User: The target is a PAS domain-containing protein from Desulfovibrionaceae.

Target sequence: MAHVQPEILESFKLMWNLYPSPVFLVHKDRDILATNKAAQGLGINAGIKCHSLCENQKVCPGCKANVSLKKNEGVRQLAFSSYSNMFMDGYWIPVDGVDDVYVHFGNDITEYVKPELLEGQK

Starting nanobody, numbered sequentially along the chain: QWQLVESGGGLVQAGGSLRLSCTASGFVRRIFTWGWYRQTAGNEREWVAFIIGGTVTEYADSVKGRFTISRDNAKNTVYLQMNSLKPEDTAVYYCAAVDWNLGGEDHWGQGTPVTVSS

The two are predicted to dock like this:
């Protein structure tokens, strides 16, 4: 069972609890350590593996957590999720000064992606 | 925008089964979490079951082992299989869908009544 100091949990909630989309505090082994109010509104709470949400027994396709933790840098990736039919602006952000723990969130930006912008990338 | 339509309710004898369905129209693929609630006269709606993302499910203690929530994303539909029904399961059942961004408010329908007689 992954653990993190209580003040990290409190800082996460202080900064993210009112963010209007789901935000997760996650251990490198993919245990969800904490969730914000928006995530709780979806029924997502601490104590599960994050990849259970995408129907995988292992890491979700396209997860950048290992890259982010190895580089000790925030990673952003825009990707289409065929499971949910959403364009997700996703972030994995290590907690500075805390090993093996990152903040993960993705914003659904589907309504802002114009078809011609997608075709304009050819 | 989008609407939820519940169906499958009715009258059933205690010990019987019903399968409720709820289909979203006009909003095809942005629903991350489906839920079922129920309401008896003079009381607030009570939560019954959630299905979250792929296969994560949660149930109220009063229905564990008797009710099963499932989803069919291709049909944009959630189901509630209700077995071993009891008179106390009598209620109007509502489905709900929760948007990733906590956006939409009108995400449940008119309800489908279920009556369980002894």
């Amino acid at each position: 069972m992954a653990h993190v100091q209580p003040e990290i949990l409190e800082s996460f909630k202080l900064m993210w609890n009112l963010y209007p989309s789901p935000v997760f505090l996650v251990h490198k082994d993919r245990d969800i350590l904490a969730t914000n109010k928006a995530a709780q509104g979806l029924g997502i709470n601490a104590g599960i593996k994050c990849h259970s949400l995408c129907e995988n027994q292992k890491v979700c396709p396209g997860c950048k957590a290992n890259v982010s933790l190895k580089k000790n840098e925030g990673v952003r990736q825009l990707a289409f999720s065929s499971y949910s039919n959403m364009f997700m602006d996703g972030y994995w952000i290590p907690v500075d000064g805390v090993d093996d723990v990152y903040v993960h969130f993705g914003n659904d930006i589907t309504e802002y992606v114009k078809p011609e912008l997608l075709e304009g990338q050819k | 925008q989008w609407q939820l339509v519940e169906s499958g309710g009715g009258l059933v004898q205690a010990g019987g089964s019903l399968r409720l369905s709820c289909t979203a129209s006009g909003f095809v693929r942005r629903i991350f979490t489906w839920g079922w609630y129920r309401q008896t006269a003079g009381n607030e709606r009570e939560w019954v079951a959630f299905i979250i993302g792929g296969t994560v499910t949660e149930y109220a203690d009063s229905v564990k082992g008797r009710f099963t929530i499932s989803r069919d994303n291709a049909k944009n539909t959630v189901y509630l299989q209700m077995n071993s029904l009891k008179p106390e399961d009598t209620a109007v059942y509502y489905c709900a869908a929760v948007d990733w961004n906590l956006g939409g408010e009108d995400h449940w329908g008119q309800g489908t009544p279920v009556t369980v007689s002894s």

Advisor: All structures and outcomes discussed here are computed predictions, plausible but not verified by measurement.

User: What happens with F32W and G53R in the nanobody?

Advisor: Predicted binding is weaker. In the starting design, our baseline, F32 in CDR1 rests against target L42, and the backbone of G53 in CDR2 hydrogen-bonds to target Y83. With both enlarged, the candidate cannot be placed reliably, so its new contacts are unknown.

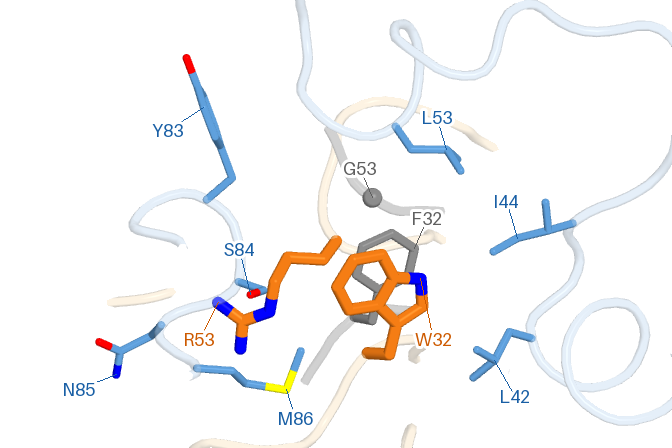
F32W and G53R near target L42 and Y83, with old side chains gray, new ones orange and target residues blue. The close-ups each come from a single predicted structure, whose polar contacts are dashed; only those that persist from model to model count as bonds in the text.

User: How about R29N with W100S?

Advisor: This pair is predicted to weaken binding. R29 in CDR1 only grazes target N85 and M86, but W100 in CDR3 nestles among target P22, F24, L42, M86 and M88. No dependable pose emerges, though serine seems too small and polar to cover that hydrophobic patch.

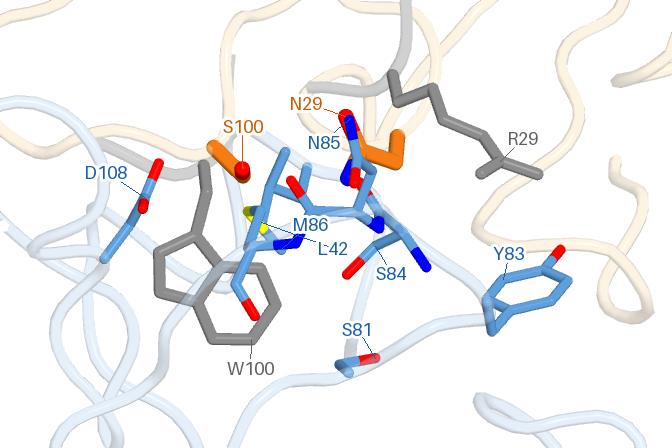
W100S and R29N laid onto the baseline's pose, near target L42, N85 and M86.

User: And R30H with W100A?

Advisor: The modelled interaction gets weaker. R30 in CDR1 has only glancing contact with target S84 and M86. Alanine at 100 is nonpolar but lacks tryptophan's broad ring, probably the greater loss, although the candidate's placement is uncertain.

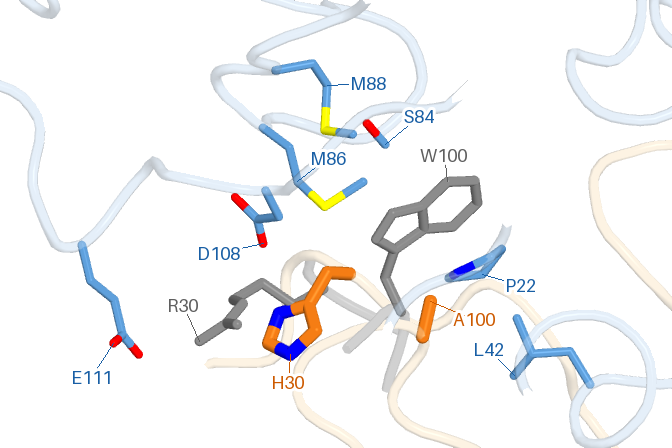
W100A and R30H beside target P22, L42, S84 and M86.

User: What do R30G and G103P do?

Advisor: Predicted binding is much stronger, and this candidate becomes the baseline. G30 forms a backbone hydrogen bond with target S84, which arginine only brushed. In CDR3, G103 had no lasting contact, whereas P103 lies against A38 and G41 on a target helix.

Elsewhere, binder R29, F32 and framework N73 gain contact with target T110, L53 and Y83, respectively, while W100 loses a hydrogen bond to target G106. Glycine may let CDR1 settle closer and proline may stiffen CDR3, but their contributions cannot be separated.

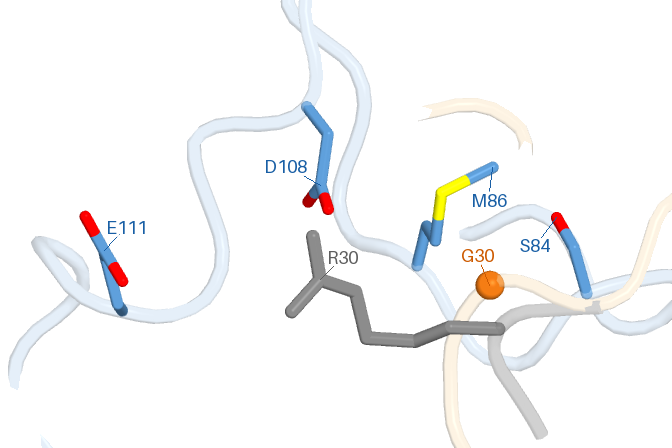
R30G near target S84 and M86.

User: What comes of T33R and G54F?

Advisor: Predicted binding is about the same, so the baseline stays. In CDR1, T33 hydrogen-bonds to the backbone of target L42, while R33 leans on that residue instead. In CDR2, F54 keeps glycine's backbone bond with target L53 and adds contact with target C54 and E55. Gains and losses may cancel.

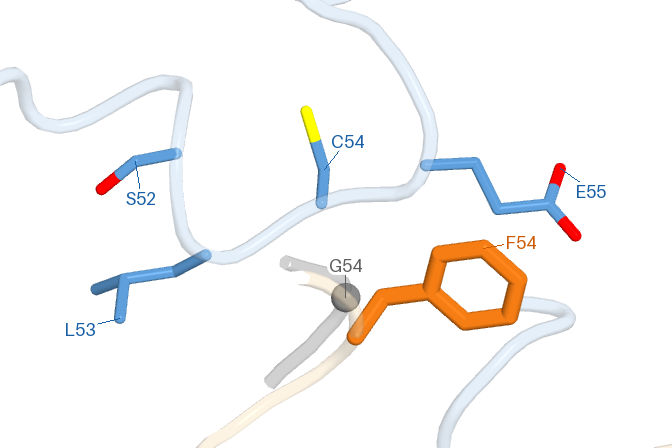
G54F alongside target L53, C54 and E55.

User: How does F32Q with V56I fare?

Advisor: It is predicted to weaken binding. F32 touches target L42, I44 and L53, but glutamine retains only L42. In CDR2, I56 keeps valine's contact with target S52 and trades target L53 for I48. Replacing an aromatic ring with a polar amide in a hydrophobic cluster is the likelier cost.

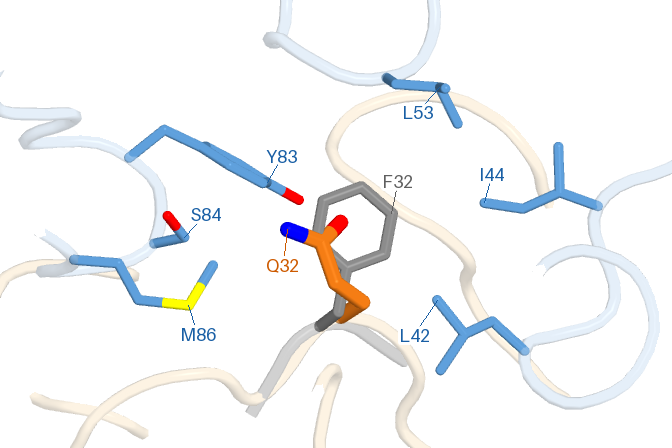
F32Q with target L42, I44 and L53.

User: What about G30H and G53F?

Advisor: The modelled interaction gets much weaker. H30 gives up the backbone bond with target S84, touching target M86 and hydrogen-bonding to D108 instead. F53 presses against target L53, Y83 and S84, where glycine made little contact. Meanwhile, binder R29 loses its salt bridge to target D108, and binder G54 its backbone bond with target L53. The added bulk seems to make contacts at its neighbours' expense.

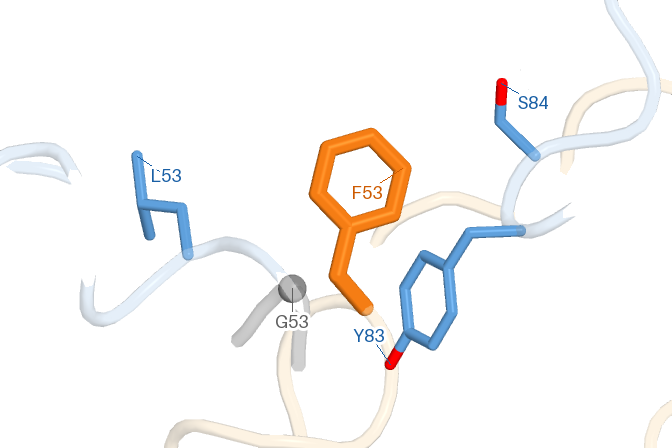
G53F among target L53, Y83 and S84.

User: Suppose the swaps are R29N and F32Y.

Advisor: Predicted binding is much weaker, and the candidate has no trustworthy pose. R29 pairs with target D108 and touches target T110, and the shorter, neutral asparagine cannot make that salt bridge. Tyrosine would bring a hydroxyl toward target L42, I44 and L53, the nonpolar partners of F32. Either swap could be responsible.

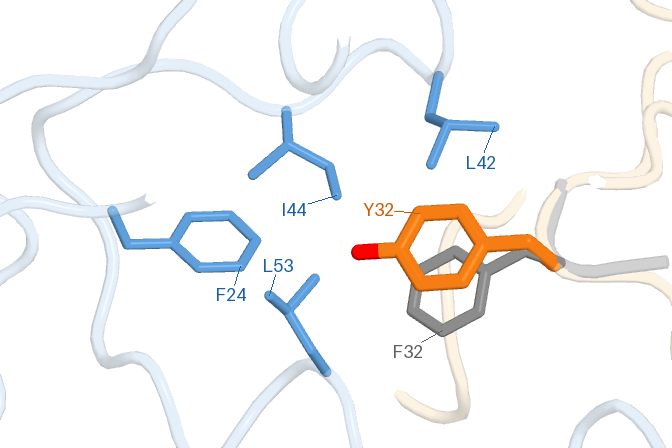
F32Y laid onto the baseline's pose, near target L42, I44 and L53.

User: What is the effect of V98I and D99T?

Advisor: They are predicted to strengthen binding, and both join the baseline. These CDR3 positions keep their roles: 98 sits against target L42 and 99 hardly reaches it. Around them, binder W100 gains contact with target F24, P103 with target L42, and R29 with target M86. Isoleucine's extra carbon or the removal of aspartate's charge may help seat the loop.

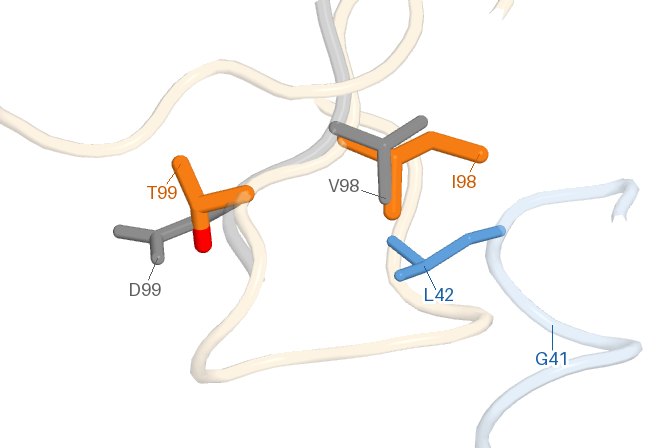
V98I and D99T beside target G41 and L42.

User: And W100P with P103G?

Advisor: The modelled interaction gets far weaker, with no reliable placement. The swaps remove both the tryptophan covering the target's hydrophobic patch and the proline resting on target A38, G41 and L42. Moving proline to 100 may also distort CDR3.

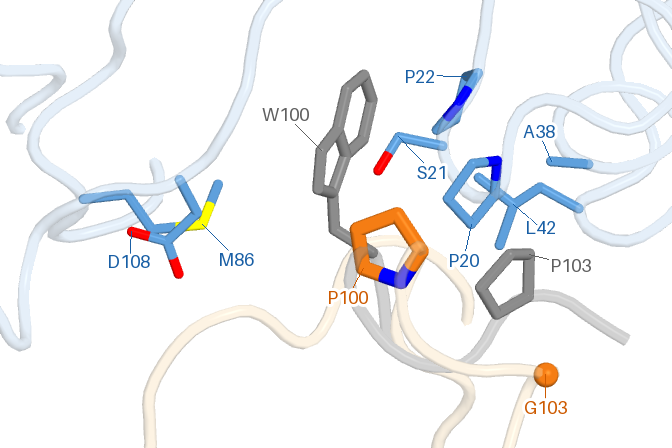
W100P and P103G near target P22, A38, L42 and M86.

User: What if W100P comes with N101S instead?

Advisor: Predicted binding is again far weaker, so keeping P103 is not enough. The new contacts cannot be determined, but the tryptophan ring is gone, along with the asparagine that hydrogen-bonds to target D108.

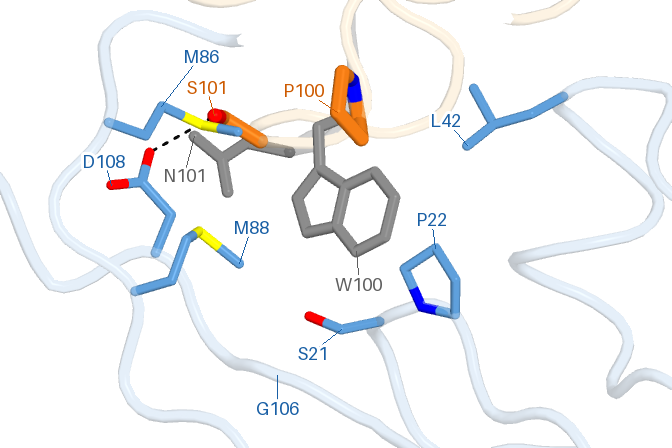
W100P and N101S with target P22, M88 and D108.

User: How do G30F and G53E turn out?

Advisor: They are predicted to weaken binding greatly. G30 only skims target S84 and M86 in this baseline, while F30 lies on target Y83 and S84. E53 touches target Y83 but lacks glycine's backbone bond to it. Binder R29 also loses target M86 and T110, and F32 loses target L53, suggesting that the larger side chains displace CDR1.

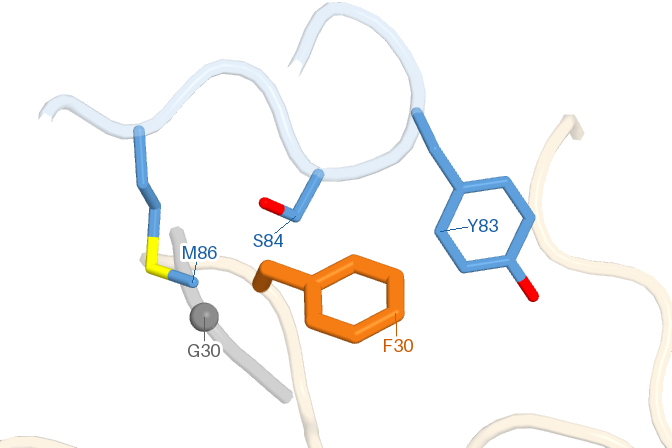
G30F near target Y83, S84 and M86.

User: What about T55L and I98F?

Advisor: Predicted binding is weaker. In CDR2, L55 keeps the backbone pairing with target S52 and contact with target E55 and N56, but has no hydroxyl for threonine's additional bond to S52. F98 merely brushes target G41 and L42, so its ring may fit less well than isoleucine. Binder N101 also loses its hold on target D108.

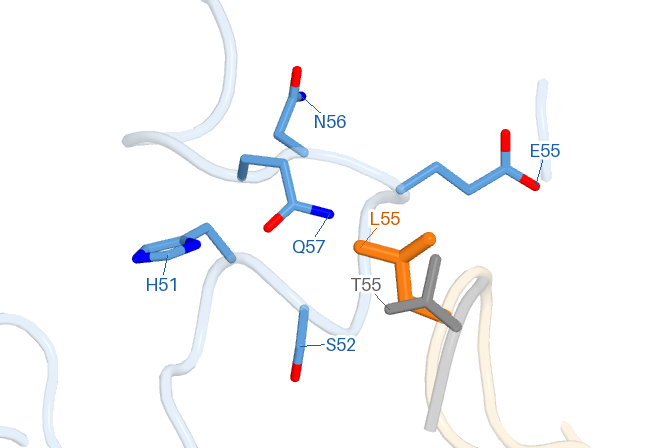
T55L beside target S52, E55 and N56.

User: What happens with G54T and W100Q?

Advisor: The modelled interaction gets much weaker. With no convincing pose, it is unclear whether T54 preserves glycine's backbone bonds to target L53 and Y83. Glutamine can donate a hydrogen bond, as tryptophan can, but probably cannot replace its wide nonpolar face.

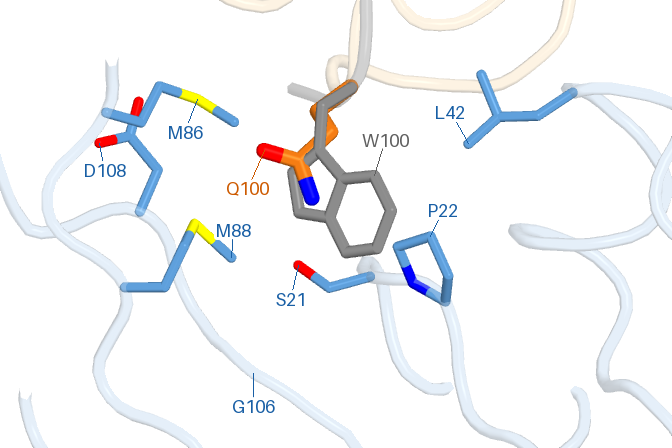
W100Q among target P22, L42, M86 and M88.

User: And G53F with V56Y?

Advisor: Predicted binding is far weaker. F53 exchanges the backbone bond to target Y83 for contact with target L53, C54 and Y83. Y56 extends beyond valine's partner, target S52, to target I48 and L53. However, binder T55 loses its backbone pairing with target S52, and F32 loses target L53. The rings may wedge CDR2 out of position.

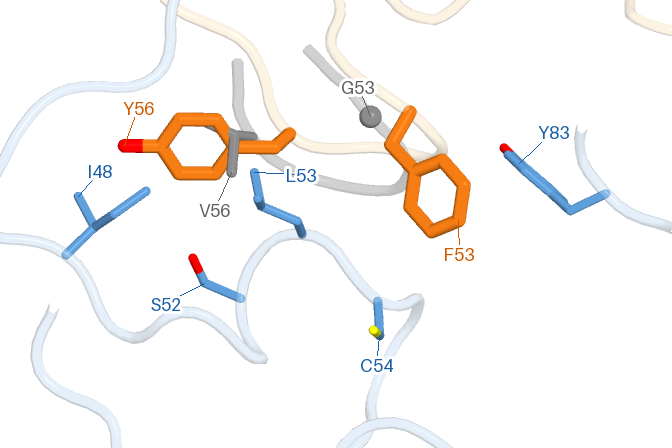
V56Y and G53F near target I48, S52, L53 and Y83.

User: How does G53V with T55D compare?

Advisor: This candidate is predicted to weaken binding sharply. V53 touches target Y83 without glycine's hydrogen bond. D55 loses threonine's bonds to target S52 and puts a negative charge near target E55, which probably repels it. The backbone bond between binder G54 and target L53 disappears too.

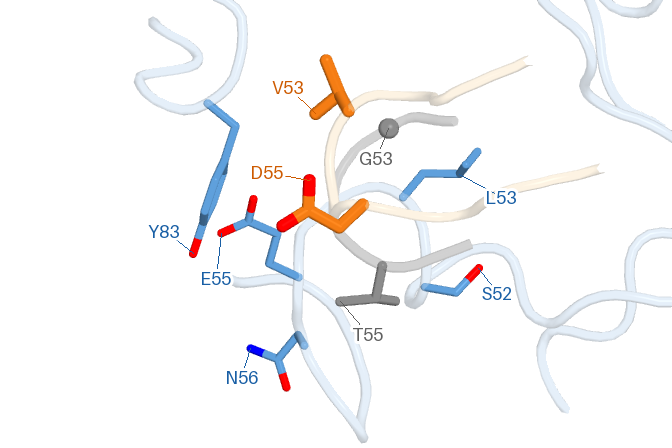
T55D and G53V with target S52, E55 and Y83.

User: What do I52F and G53E give?

Advisor: The modelled interaction gets much weaker. In the baseline's CDR2, I52 rests on target G43 and G53 bonds to target Y83. Crowding is plausible, but the candidate's position is too uncertain for contacts to explain the result.

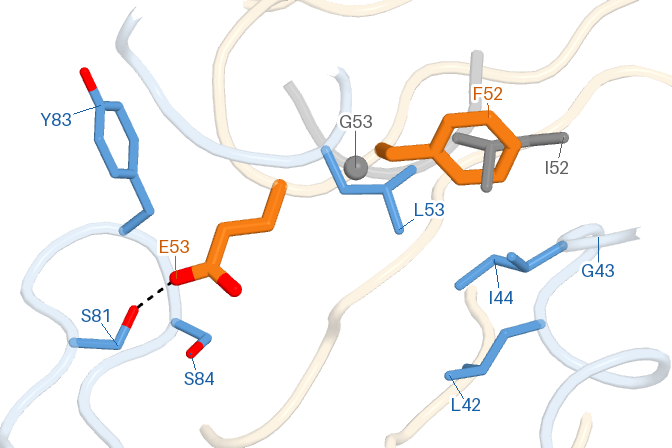
I52F and G53E near target G43, I44 and Y83.

User: What about T55S with N101S?

Advisor: Predicted binding is weaker. S55 still hydrogen-bonds to target S52 and touches target E55, but loses the backbone-to-backbone pairing and the contact with target N56. S101 scarcely reaches target S21 and D108, giving up asparagine's hydrogen bond, and binder P103 slips off target G41 and L42. Serine may be too small at either site or both.

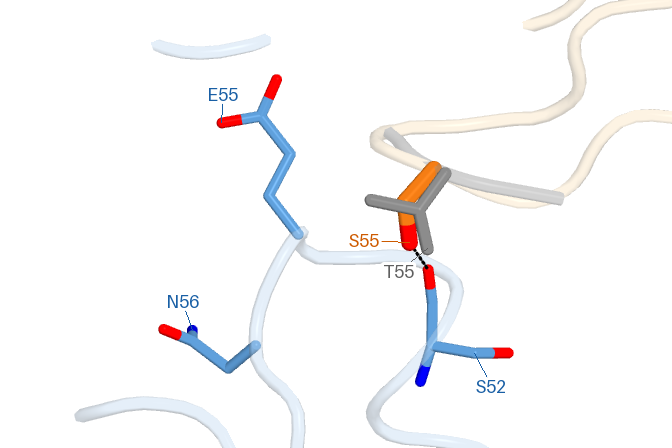
T55S alongside target S52, E55 and N56.

User: How do G54A and L102S fare?

Advisor: They are predicted to strengthen binding, and both enter the baseline. A54 keeps the backbone bond with target L53 and, in place of glycine's hydrogen bond to target Y83, fits against target C54 and Y83. Neither leucine nor serine at 102 in CDR3 makes steady target contact. The methyl may fill a small gap, and serine may suit an exposed position, but neither swap is assessed alone.

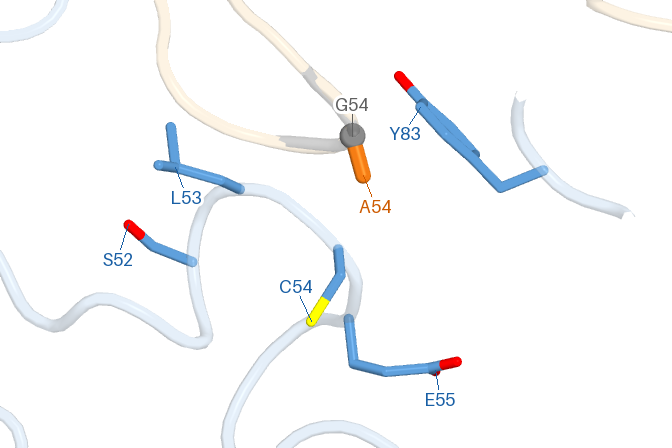
G54A beside target L53, C54 and Y83.

User: Which design ranks highest overall?

Advisor: The one carrying R30G, G54A, V98I, D99T, L102S and G103P, whose predicted binding is much stronger than the starting design's and whose interface is modelled with confidence.

Its sequence is: QWQLVESGGGLVQAGGSLRLSCTASGFVRGIFTWGWYRQTAGNEREWVAFIIGATVTEYADSVKGRFTISRDNAKNTVYLQMNSLKPEDTAVYYCAAITWNSPGEDHWGQGTPVTVSS

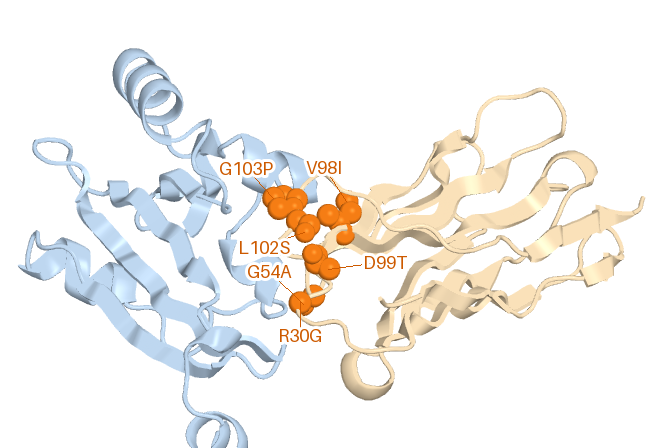
The whole final complex, with the target pale blue, the binder pale orange and side chains that differ from the start as orange spheres.

User: What does this target want from a binder?

Advisor: The swaps come in pairs, so preferences at single positions are inferences. The predictions favor a hydrophobic core around target L42: tryptophan at binder 100, reaching target P22, F24, M86 and M88, with phenylalanine at 32, a branched aliphatic residue such as isoleucine at 98, and proline at 103 against the helix.

Around that core, they favor well-placed polar groups. Binder R29 and N101 engage target D108, T33 bonds to the backbone of target L42, and A54 and T55 pair with the backbones of target L53 and S52. Glycine is preferred at binder 30 and 53, while 54 has room for a side chain.

They argue against replacing binder W100, enlarging 30 or 53, adding polarity at 32, or placing an acid at 55 beside target E55. Extra contacts from bulky residues tend to accompany weaker predicted binding when the CDR2 backbone hydrogen bonds are lost.